# Mutating an antibody Fv against a Roadblock/LAMTOR2 domain

Target, a Roadblock/LAMTOR2 domain-containing protein from Candidatus Poseidoniales: MRANAYSPPTSPRNVIERLMRPLVSLDDVISLTVFEHDGFVIYQSENNSNHTAHQLGRWIELLSTVADTKNLTLVLENGHIILRKEKKFNVVLDLTRQANLGRARQTLEDCINELL

Starting Fv: VH: DVQLQESGPSLVKPSQTLSLTCSVTGDSITSDYWSWIRKFPGNRLEYMGYVEQKGPNYYNPSLKSRISITRDTSKNQYYLDLNSVTTEDTATYYCANTSKFYWGQGTLVTVSA VL: DIVLTQSPATLSVTPGNSVSLSCRASQSVRFILHWYQQKSHESPRLLIKFEDTRHSGIPSRFSGSGSGTDFTLSINSVETEDFGMYFCQQDFSDPPTFGGGTKLEIK

Here is the predicted structure of the unmutated complex.
Amino acid sequence: MRANAYSPPTSPRNVIERLMRPLVSLDDVISLTVFEHDGFVIYQSENNSNHTAHQLGRWIELLSTVADTKNLTLVLENGHIILRKEKKFNVVLDLTRQANLGRARQTLEDCINELL
Amino acid sequence: DVQLQESGPSLVKPSQTLSLTCSVTGDSITSDYWSWIRKFPGNRLEYMGYVEQKGPNYYNPSLKSRISITRDTSKNQYYLDLNSVTTEDTATYYCANTSKFYWGQGTLVTVSA
Amino acid sequence: DIVLTQSPATLSVTPGNSVSLSCRASQSVRFILHWYQQKSHESPRLLIKFEDTRHSGIPSRFSGSGSGTDFTLSINSVETEDFGMYFCQQDFSDPPTFGGGTKLEIK
Repeated sequence: MRANAYSPPTSPRNVIERLMRPLVSLDDVISLTVFEHDGFVIYQSENNSNHTAHQLGRWIELLSTVADTKNLTLVLENGHIILRKEKKFNVVLDLTRQANLGRARQTLEDCINELL
Repeated sequence: DVQLQESGPSLVKPSQTLSLTCSVTGDSITSDYWSWIRKFPGNRLEYMGYVEQKGPNYYNPSLKSRISITRDTSKNQYYLDLNSVTTEDTATYYCANTSKFYWGQGTLVTVSA
Repeated sequence: DIVLTQSPATLSVTPGNSVSLSCRASQSVRFILHWYQQKSHESPRLLIKFEDTRHSGIPSRFSGSGSGTDFTLSINSVETEDFGMYFCQQDFSDPPTFGGGTKLEIK
């Protein structure tokens, strides 16, 4: 089979991708991954090798270590990470070092509220 | 509060282009995705496609060469054009936003000689 | 395309009795499965989103269950306003697809 002469646009939408679009559109956002508690990826905004099945398992373990929290923000050398735990899925949000964390958190909250 | 209303002809001849308008009030079509869905006789529903502001349109591959969805943000309206219709395109056409679960009331379009 | 098969095609019930409507997907749609009601000459009305989450304003007699490929809409103590068509819809993979519907009618 020859290489595909066309590339369809970004992966087909599902309601999760559509509702998360405002968050993905922020300049501060490097990537967004939505995955289930077993590590199944529902949506990923970009090809992002940092969110392999192994890394997603580590995020799941971290969220269980900080029981009762729905949000966890990590401040790292290369940027920030916001983890959000919901009933049916988790969100990992990678942010630039200079990100406006308040805006990112509020936008995430708004997107989740639209979903629920 | 949000309302979607379809308008356009109820009868279209084979080989012509079916053109419909969706008028949206209570929300802006410049945010999110805005879709067309149709229901055939016999209760089969088909997702046709969507328009959004910052990305390419999506069209169901079953309709890809015949369908066009466009918009006019100044009127807060979006449009369906379905080319080269046949009697098999007879259906009730809905405009919809399936991420927020808004639906118009639907408009029956009959394709008949 | 992901095919959603609804059964039965028609379900006759006496008001006050409870029913279950089935939706089976040709491949897993995880939890991204919605249920709609459509009465004659009306647009679809969302009942249950994301497998089991009742939409705002929907009576508690409606509930959803299942996951993956097998989903059920349950209606406890059917009321006369509940008669009509019921559709499941997946929005997990493009194109979104709908089941063929179950007609709920008075016995």

The site spans a target loop at Arg13, the helix carrying Val15 to Arg21, a patch around Glu36 and Phe40, the Lys88 loop and the C-terminus. Numbering is sequential along each chain, and residues not marked heavy-chain or light-chain are the target's.

All structures and outcomes here come from computation, not measurement. Each step mutates the reference, the best design so far.

## 1. Light-chain F50Y and D94L

In a word, the predicted effect of light-chain F50Y and D94L is neutral. In CDR-L2, tyrosine keeps phenylalanine's contacts with Val15 and Leu115, though not Ile16. In CDR-L3, leucine still lies against Arg13 and hydrogen-bonds to its backbone, suggesting that the acid is dispensable. The starting design remains the reference.

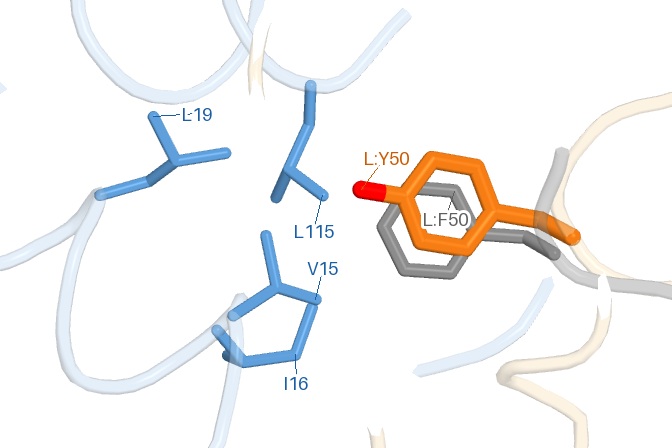
Light-chain F50Y near Val15, Ile16, Leu19 and Leu115, with the old side chain gray, the new one orange and target residues blue. Here and below, any dashes link polar atoms that lie close in one sampled model; the text follows the consensus of the predictions, so the two can differ.

## 2. Heavy-chain Y50K and K100H

Heavy-chain Y50K with K100H is probably neutral for predicted binding. The CDR-H2 lysine gives up tyrosine's packing on Arg13 and brings a positive charge near Arg18, at surprisingly little net cost. The CDR-H3 histidine only grazes Leu19 and Glu114. Neither is kept.

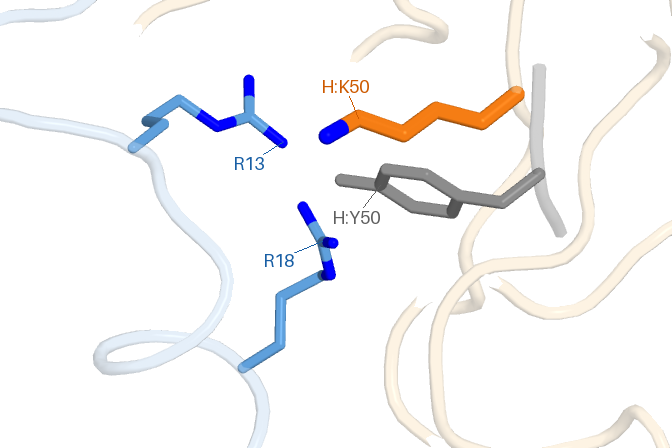
Heavy-chain Y50K beside Arg13 and Arg18.

## 3. Heavy-chain E52D and light-chain D94E

With heavy-chain E52D and light-chain D94E, predicted binding outperforms the reference. The shorter CDR-H2 acid retains the salt bridge to Arg21, while the longer CDR-L3 acid stays against Arg13 but loses its backbone hydrogen bond. These contacts do not explain the gain. Both mutations enter the reference.

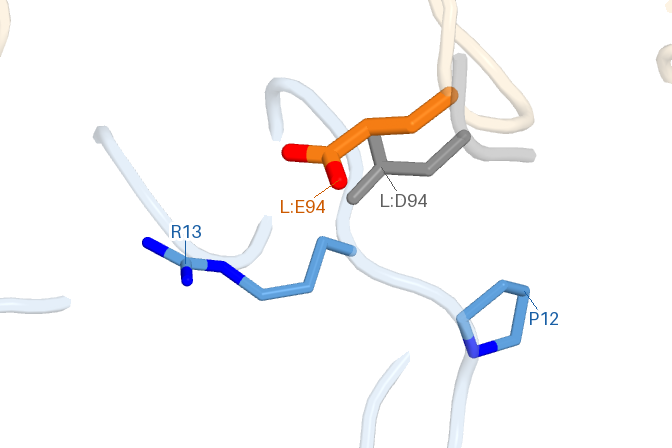
Light-chain D94E beside Pro12 and Arg13.

## 4. Heavy-chain Y33D and T98I

Heavy-chain Y33D with T98I gives a predicted binder comparable to the reference. In CDR-H1, tyrosine rests on Arg18, whereas aspartate also forms salt bridges with Arg13, Arg18 and Arg21. Isoleucine loses threonine's faint contact with Arg18. The added charge pairing brings no net benefit, and neither mutation is retained.

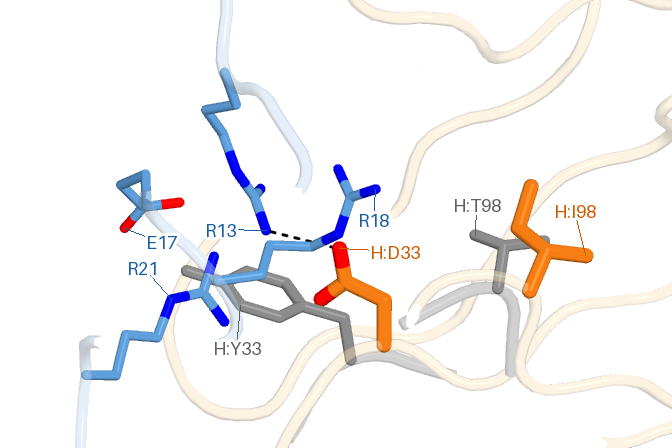
Heavy-chain Y33D and T98I with Arg13, Glu17, Arg18 and Arg21.

## 5. Light-chain F50Y and D91K

With light-chain F50Y and D91K, the modelled grip is far looser. Lysine forfeits the CDR-L3 aspartate's salt bridge to Arg18 and backbone hydrogen bond to Val15. Tyrosine leaves Val15 and hydrogen-bonds to the Leu115 backbone, and the Fv shifts. Since F50Y is tolerated in step 1, a long cation near Arg18 is the likelier cause. Both are discarded.

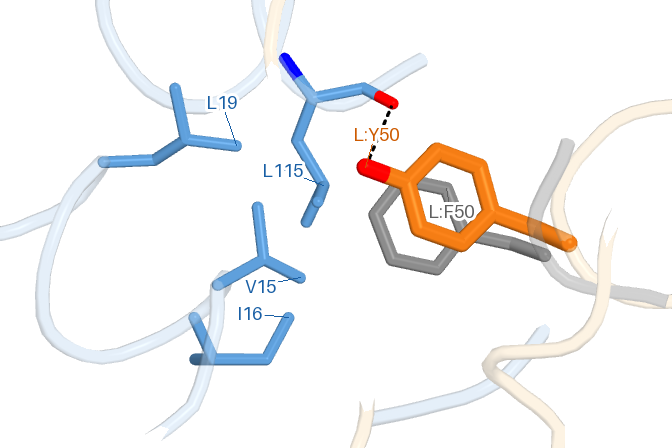
Light-chain F50Y with Val15, Ile16, Leu19 and Leu115.

## 6. Light-chain F31M and D91F

Under light-chain F31M and D91F, predicted binding suffers severely. The original CDR-L1 ring sits against Glu36, Ile42, Lys88 and Phe89, a patch that flexible methionine merely brushes. The new CDR-L3 phenylalanine contacts Asn14, Val15 and Arg18 but cannot form a salt bridge. Light-chain Glu51 also releases Lys88. Either mutation could be responsible, and both are dropped.

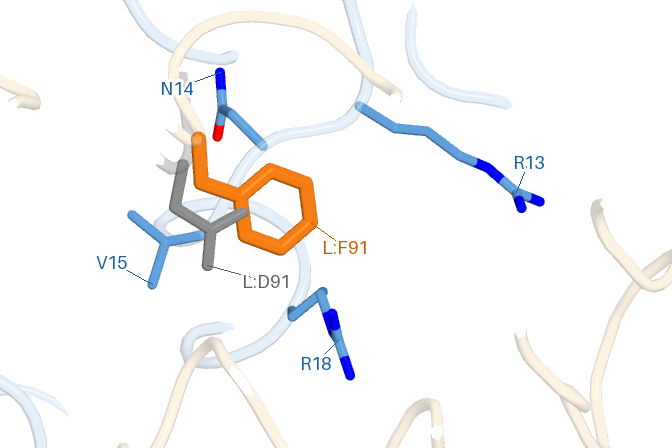
Light-chain D91F with Arg13, Asn14, Val15 and Arg18.

## 7. Heavy-chain T98V and K100Y

The prediction for heavy-chain T98V and K100Y is, in short, neutral. Valine packs against Arg18 and Leu19, but heavy-chain Ser99 loses Leu19, so one contact may simply replace another. Tyrosine is as peripheral as the lysine it replaces. The reference stands.

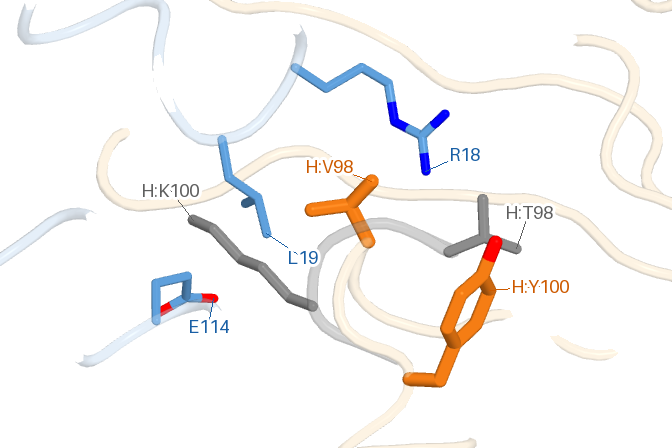
Heavy-chain T98V and K100Y near Arg18, Leu19 and Glu114.

## 8. Heavy-chain S99T and light-chain F31V

Heavy-chain S99T with light-chain F31V probably binds worse, by prediction. Threonine adds Arg18 to serine's contact with Leu19. Valine keeps Lys88 and Phe89 but no longer reaches Glu36 or Ile42, again suggesting that this patch needs a broad ring. The pair is rejected.

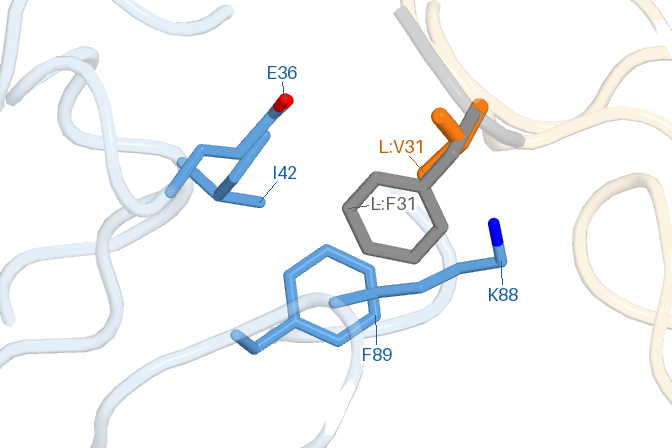
Light-chain F31V with Glu36, Ile42, Lys88 and Phe89.

## 9. Heavy-chain Y33V and T98S, light-chain R30D and F92L

With heavy-chain Y33V and T98S plus light-chain R30D and F92L, computed binding underperforms the reference. Valine keeps Arg18, and serine stays marginal. In CDR-L1, arginine's salt bridges to Glu36 and Asp38 give way to an aspartate that pairs with Arg2 but sits near the like-charged Glu36. Leucine abandons Phe40 for a backbone hydrogen bond to Asn14. Charge reversal and lost aromatic packing are both plausible causes. None is kept.

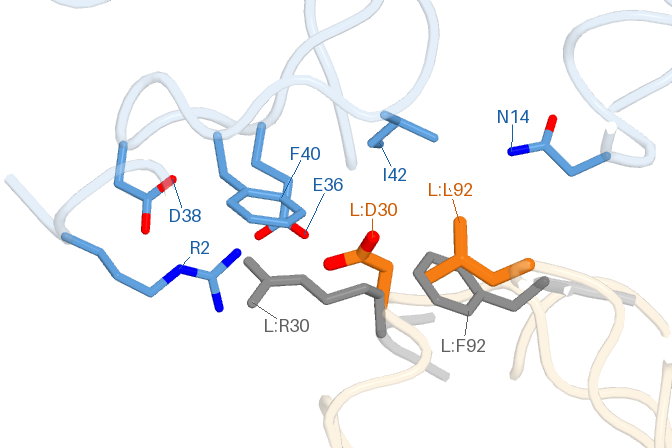
Light-chain R30D and F92L with Arg2, Asn14, Glu36, Asp38 and Phe40.

## 10. Heavy-chain S99T and K100Y, light-chain R54L and D91N

Heavy-chain S99T and K100Y with light-chain R54L and D91N yield a stronger predicted binder. Threonine extends from Leu19 to Val15 and Arg18, and tyrosine now settles on Leu19 and Glu114. Asparagine, similar in size to aspartate, keeps the Val15 contacts without the Arg18 salt bridge. Light-chain position 54 remains off the interface. Fuller coverage of the helix may explain the gain, though no mutation is isolated. All four join the reference.

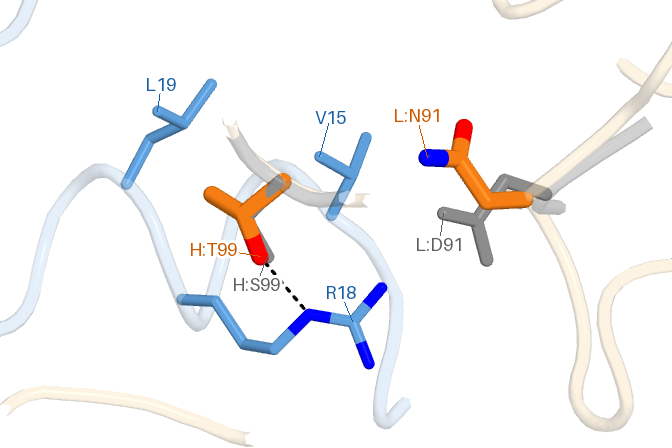
Light-chain D91N and heavy-chain S99T with Val15, Arg18 and Leu19, the old binder overlaid on the new pose.

## 11. Heavy-chain Y58W and light-chain K49N

With heavy-chain Y58W and light-chain K49N, the expected grip is no tighter or looser. Neither aromatic residue engages the target. Asparagine loses the framework lysine's hydrogen bond to the Glu114 backbone, perhaps offset by new contacts such as light-chain Asn91 with Arg18. Neither mutation is adopted.

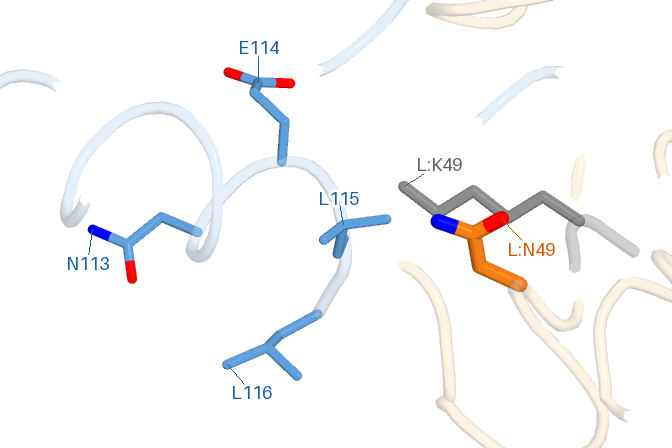
Light-chain K49N near Asn113, Glu114, Leu115 and Leu116.

## 12. Heavy-chain Y33D and Q53H

Under heavy-chain Y33D and Q53H, predicted binding improves. Aspartate again bridges Arg13, Arg18 and Arg21. In CDR-H2, histidine packs against and hydrogen-bonds to Arg21, where glutamine has no lasting contact. Light-chain Lys49 also gains a salt bridge to Glu114. Because Y33D brings no net gain in step 4, the histidine or the altered background may matter. Both are carried forward.

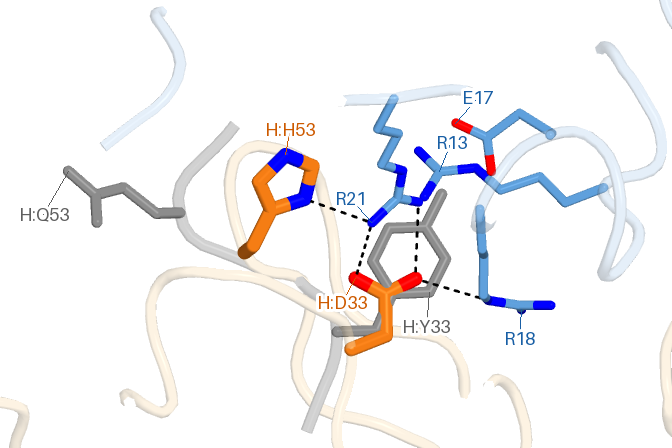
Heavy-chain Y33D and Q53H with Arg13, Glu17, Arg18 and Arg21.

## 13. Heavy-chain T99E and light-chain I32Y

Put briefly, heavy-chain T99E with light-chain I32Y is predicted to be far worse. The Fv adopts a different pose. Glutamate leaves Arg18 and Leu19 for Ser11 and Val15, and the CDR-L1 tyrosine trades Ile16 for Pro12 and Glu36. Added charge or bulk may not fit against the helix's hydrophobic residues. Both are rejected.

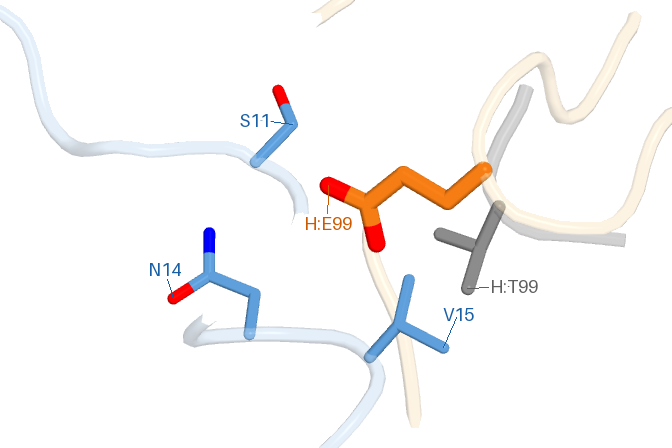
Heavy-chain T99E with Ser11, Asn14 and Val15, the old binder overlaid on the new pose.

## 14. Heavy-chain S31R and light-chain P95L

Heavy-chain S31R with light-chain P95L probably leaves predicted binding unchanged. Neither position holds a steady target contact before or after mutation, which may explain the tolerance. The reference is unchanged.

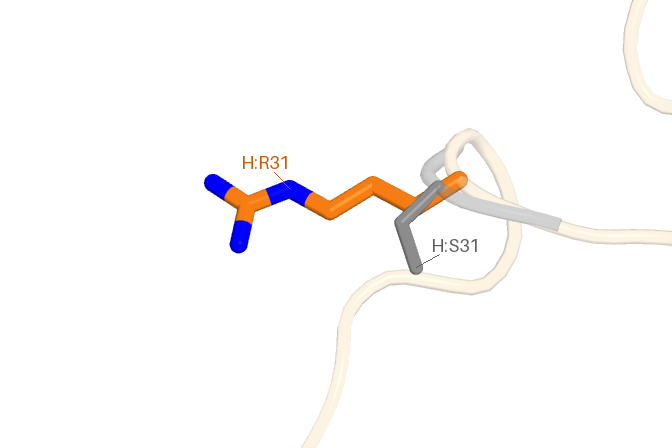
Heavy-chain S31R, with no target residue close enough to draw.

## 15. Light-chain D52Y and N91W

With light-chain D52Y and N91W, modelled binding falls short of the reference. Tyrosine replaces the CDR-L2 salt bridge to Lys88 with packing on Lys87 and Lys88, although light-chain Glu51 takes over the pairing. Tryptophan keeps Val15 and adds Asn14 and Arg18, but salt bridges to Arg13 and Glu114 disappear elsewhere. The bulky ring may unsettle the surrounding fit. Neither is kept.

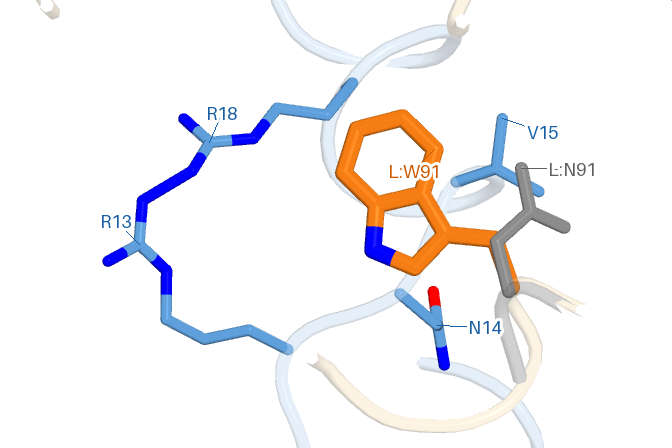
Light-chain N91W with Arg13, Asn14, Val15 and Arg18.

## 16. Heavy-chain T98M and light-chain P96V

Heavy-chain T98M with light-chain P96V gives a comparable predicted binder. Methionine, like threonine, only skims Val15, and light-chain position 96 stays clear of the target. Both are set aside.

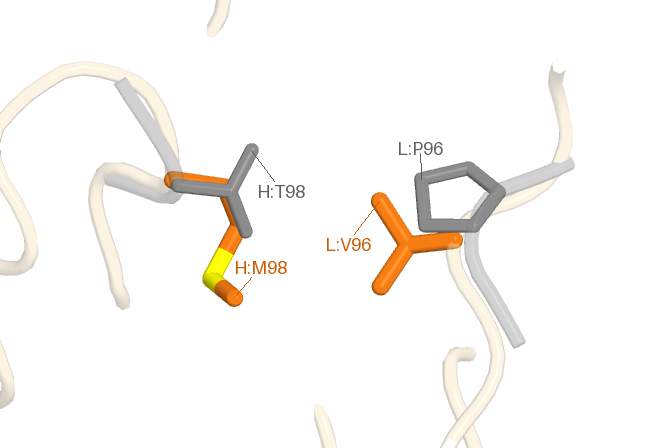
Heavy-chain T98M and light-chain P96V, with no target residue close enough to draw.

## 17. Heavy-chain D52I, light-chain R30S, I32V and F50V

With heavy-chain D52I and light-chain R30S, I32V and F50V, the predicted grip is much looser. Isoleucine removes salt bridges to Arg13 and Arg21, and serine reduces the pairing with Glu36 and Asp38 to a hydrogen bond with Glu36. The smaller valines largely give up packing on Val15, Ile16 and Leu115, and the Fv shifts. The losses cannot be separated, and all four mutations are discarded.

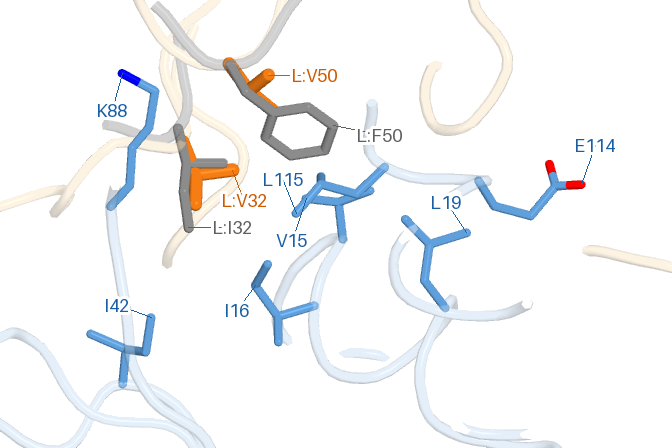
Light-chain F50V and I32V with Val15, Ile16, Leu19, Lys88 and Leu115.

## What the predictions favor

The best design comes from step 12 and is predicted to bind far better than the start, with a confidently modelled interface. It carries heavy-chain Y33D, E52D, Q53H, S99T and K100Y, and light-chain R54L, D91N and D94E.

Final Fv: VH: DVQLQESGPSLVKPSQTLSLTCSVTGDSITSDDWSWIRKFPGNRLEYMGYVDHKGPNYYNPSLKSRISITRDTSKNQYYLDLNSVTTEDTATYYCANTTYFYWGQGTLVTVSA VL: DIVLTQSPATLSVTPGNSVSLSCRASQSVRFILHWYQQKSHESPRLLIKFEDTLHSGIPSRFSGSGSGTDFTLSINSVETEDFGMYFCQQNFSEPPTFGGGTKLEIK

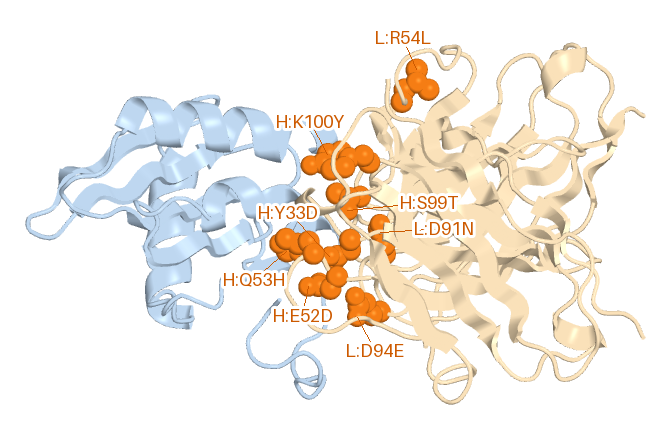
The final complex, with the target pale blue, the binder pale orange and side chains that differ from the start as orange spheres.

Mutations always come in groups, so preferences at single positions are inferences. The predictions favor complementary charges around a closely packed helix. Heavy-chain Asp33 and Asp52, supported by His53, meet the target's Arg13, Arg18 and Arg21 cluster. Light-chain Arg30 pairs with Glu36 and Asp38, and light-chain Asp52 with Lys88.

Aromatic rings suit light-chain positions 31, 50 and 92, covering Ile42 and Phe89, Val15 and Leu115, and Phe40 respectively. Against the helix, the predictions favor compact heavy-chain Thr99 beside Tyr100, light-chain Ile32, and a small polar residue at light-chain position 91. Heavy-chain position 98 appears permissive.

Changes to avoid are lysine or large rings at light-chain position 91, loss of the ring at light-chain position 31, removal of the light-chain Arg30 charge, and glutamate at heavy-chain position 99 together with tyrosine at light-chain position 32.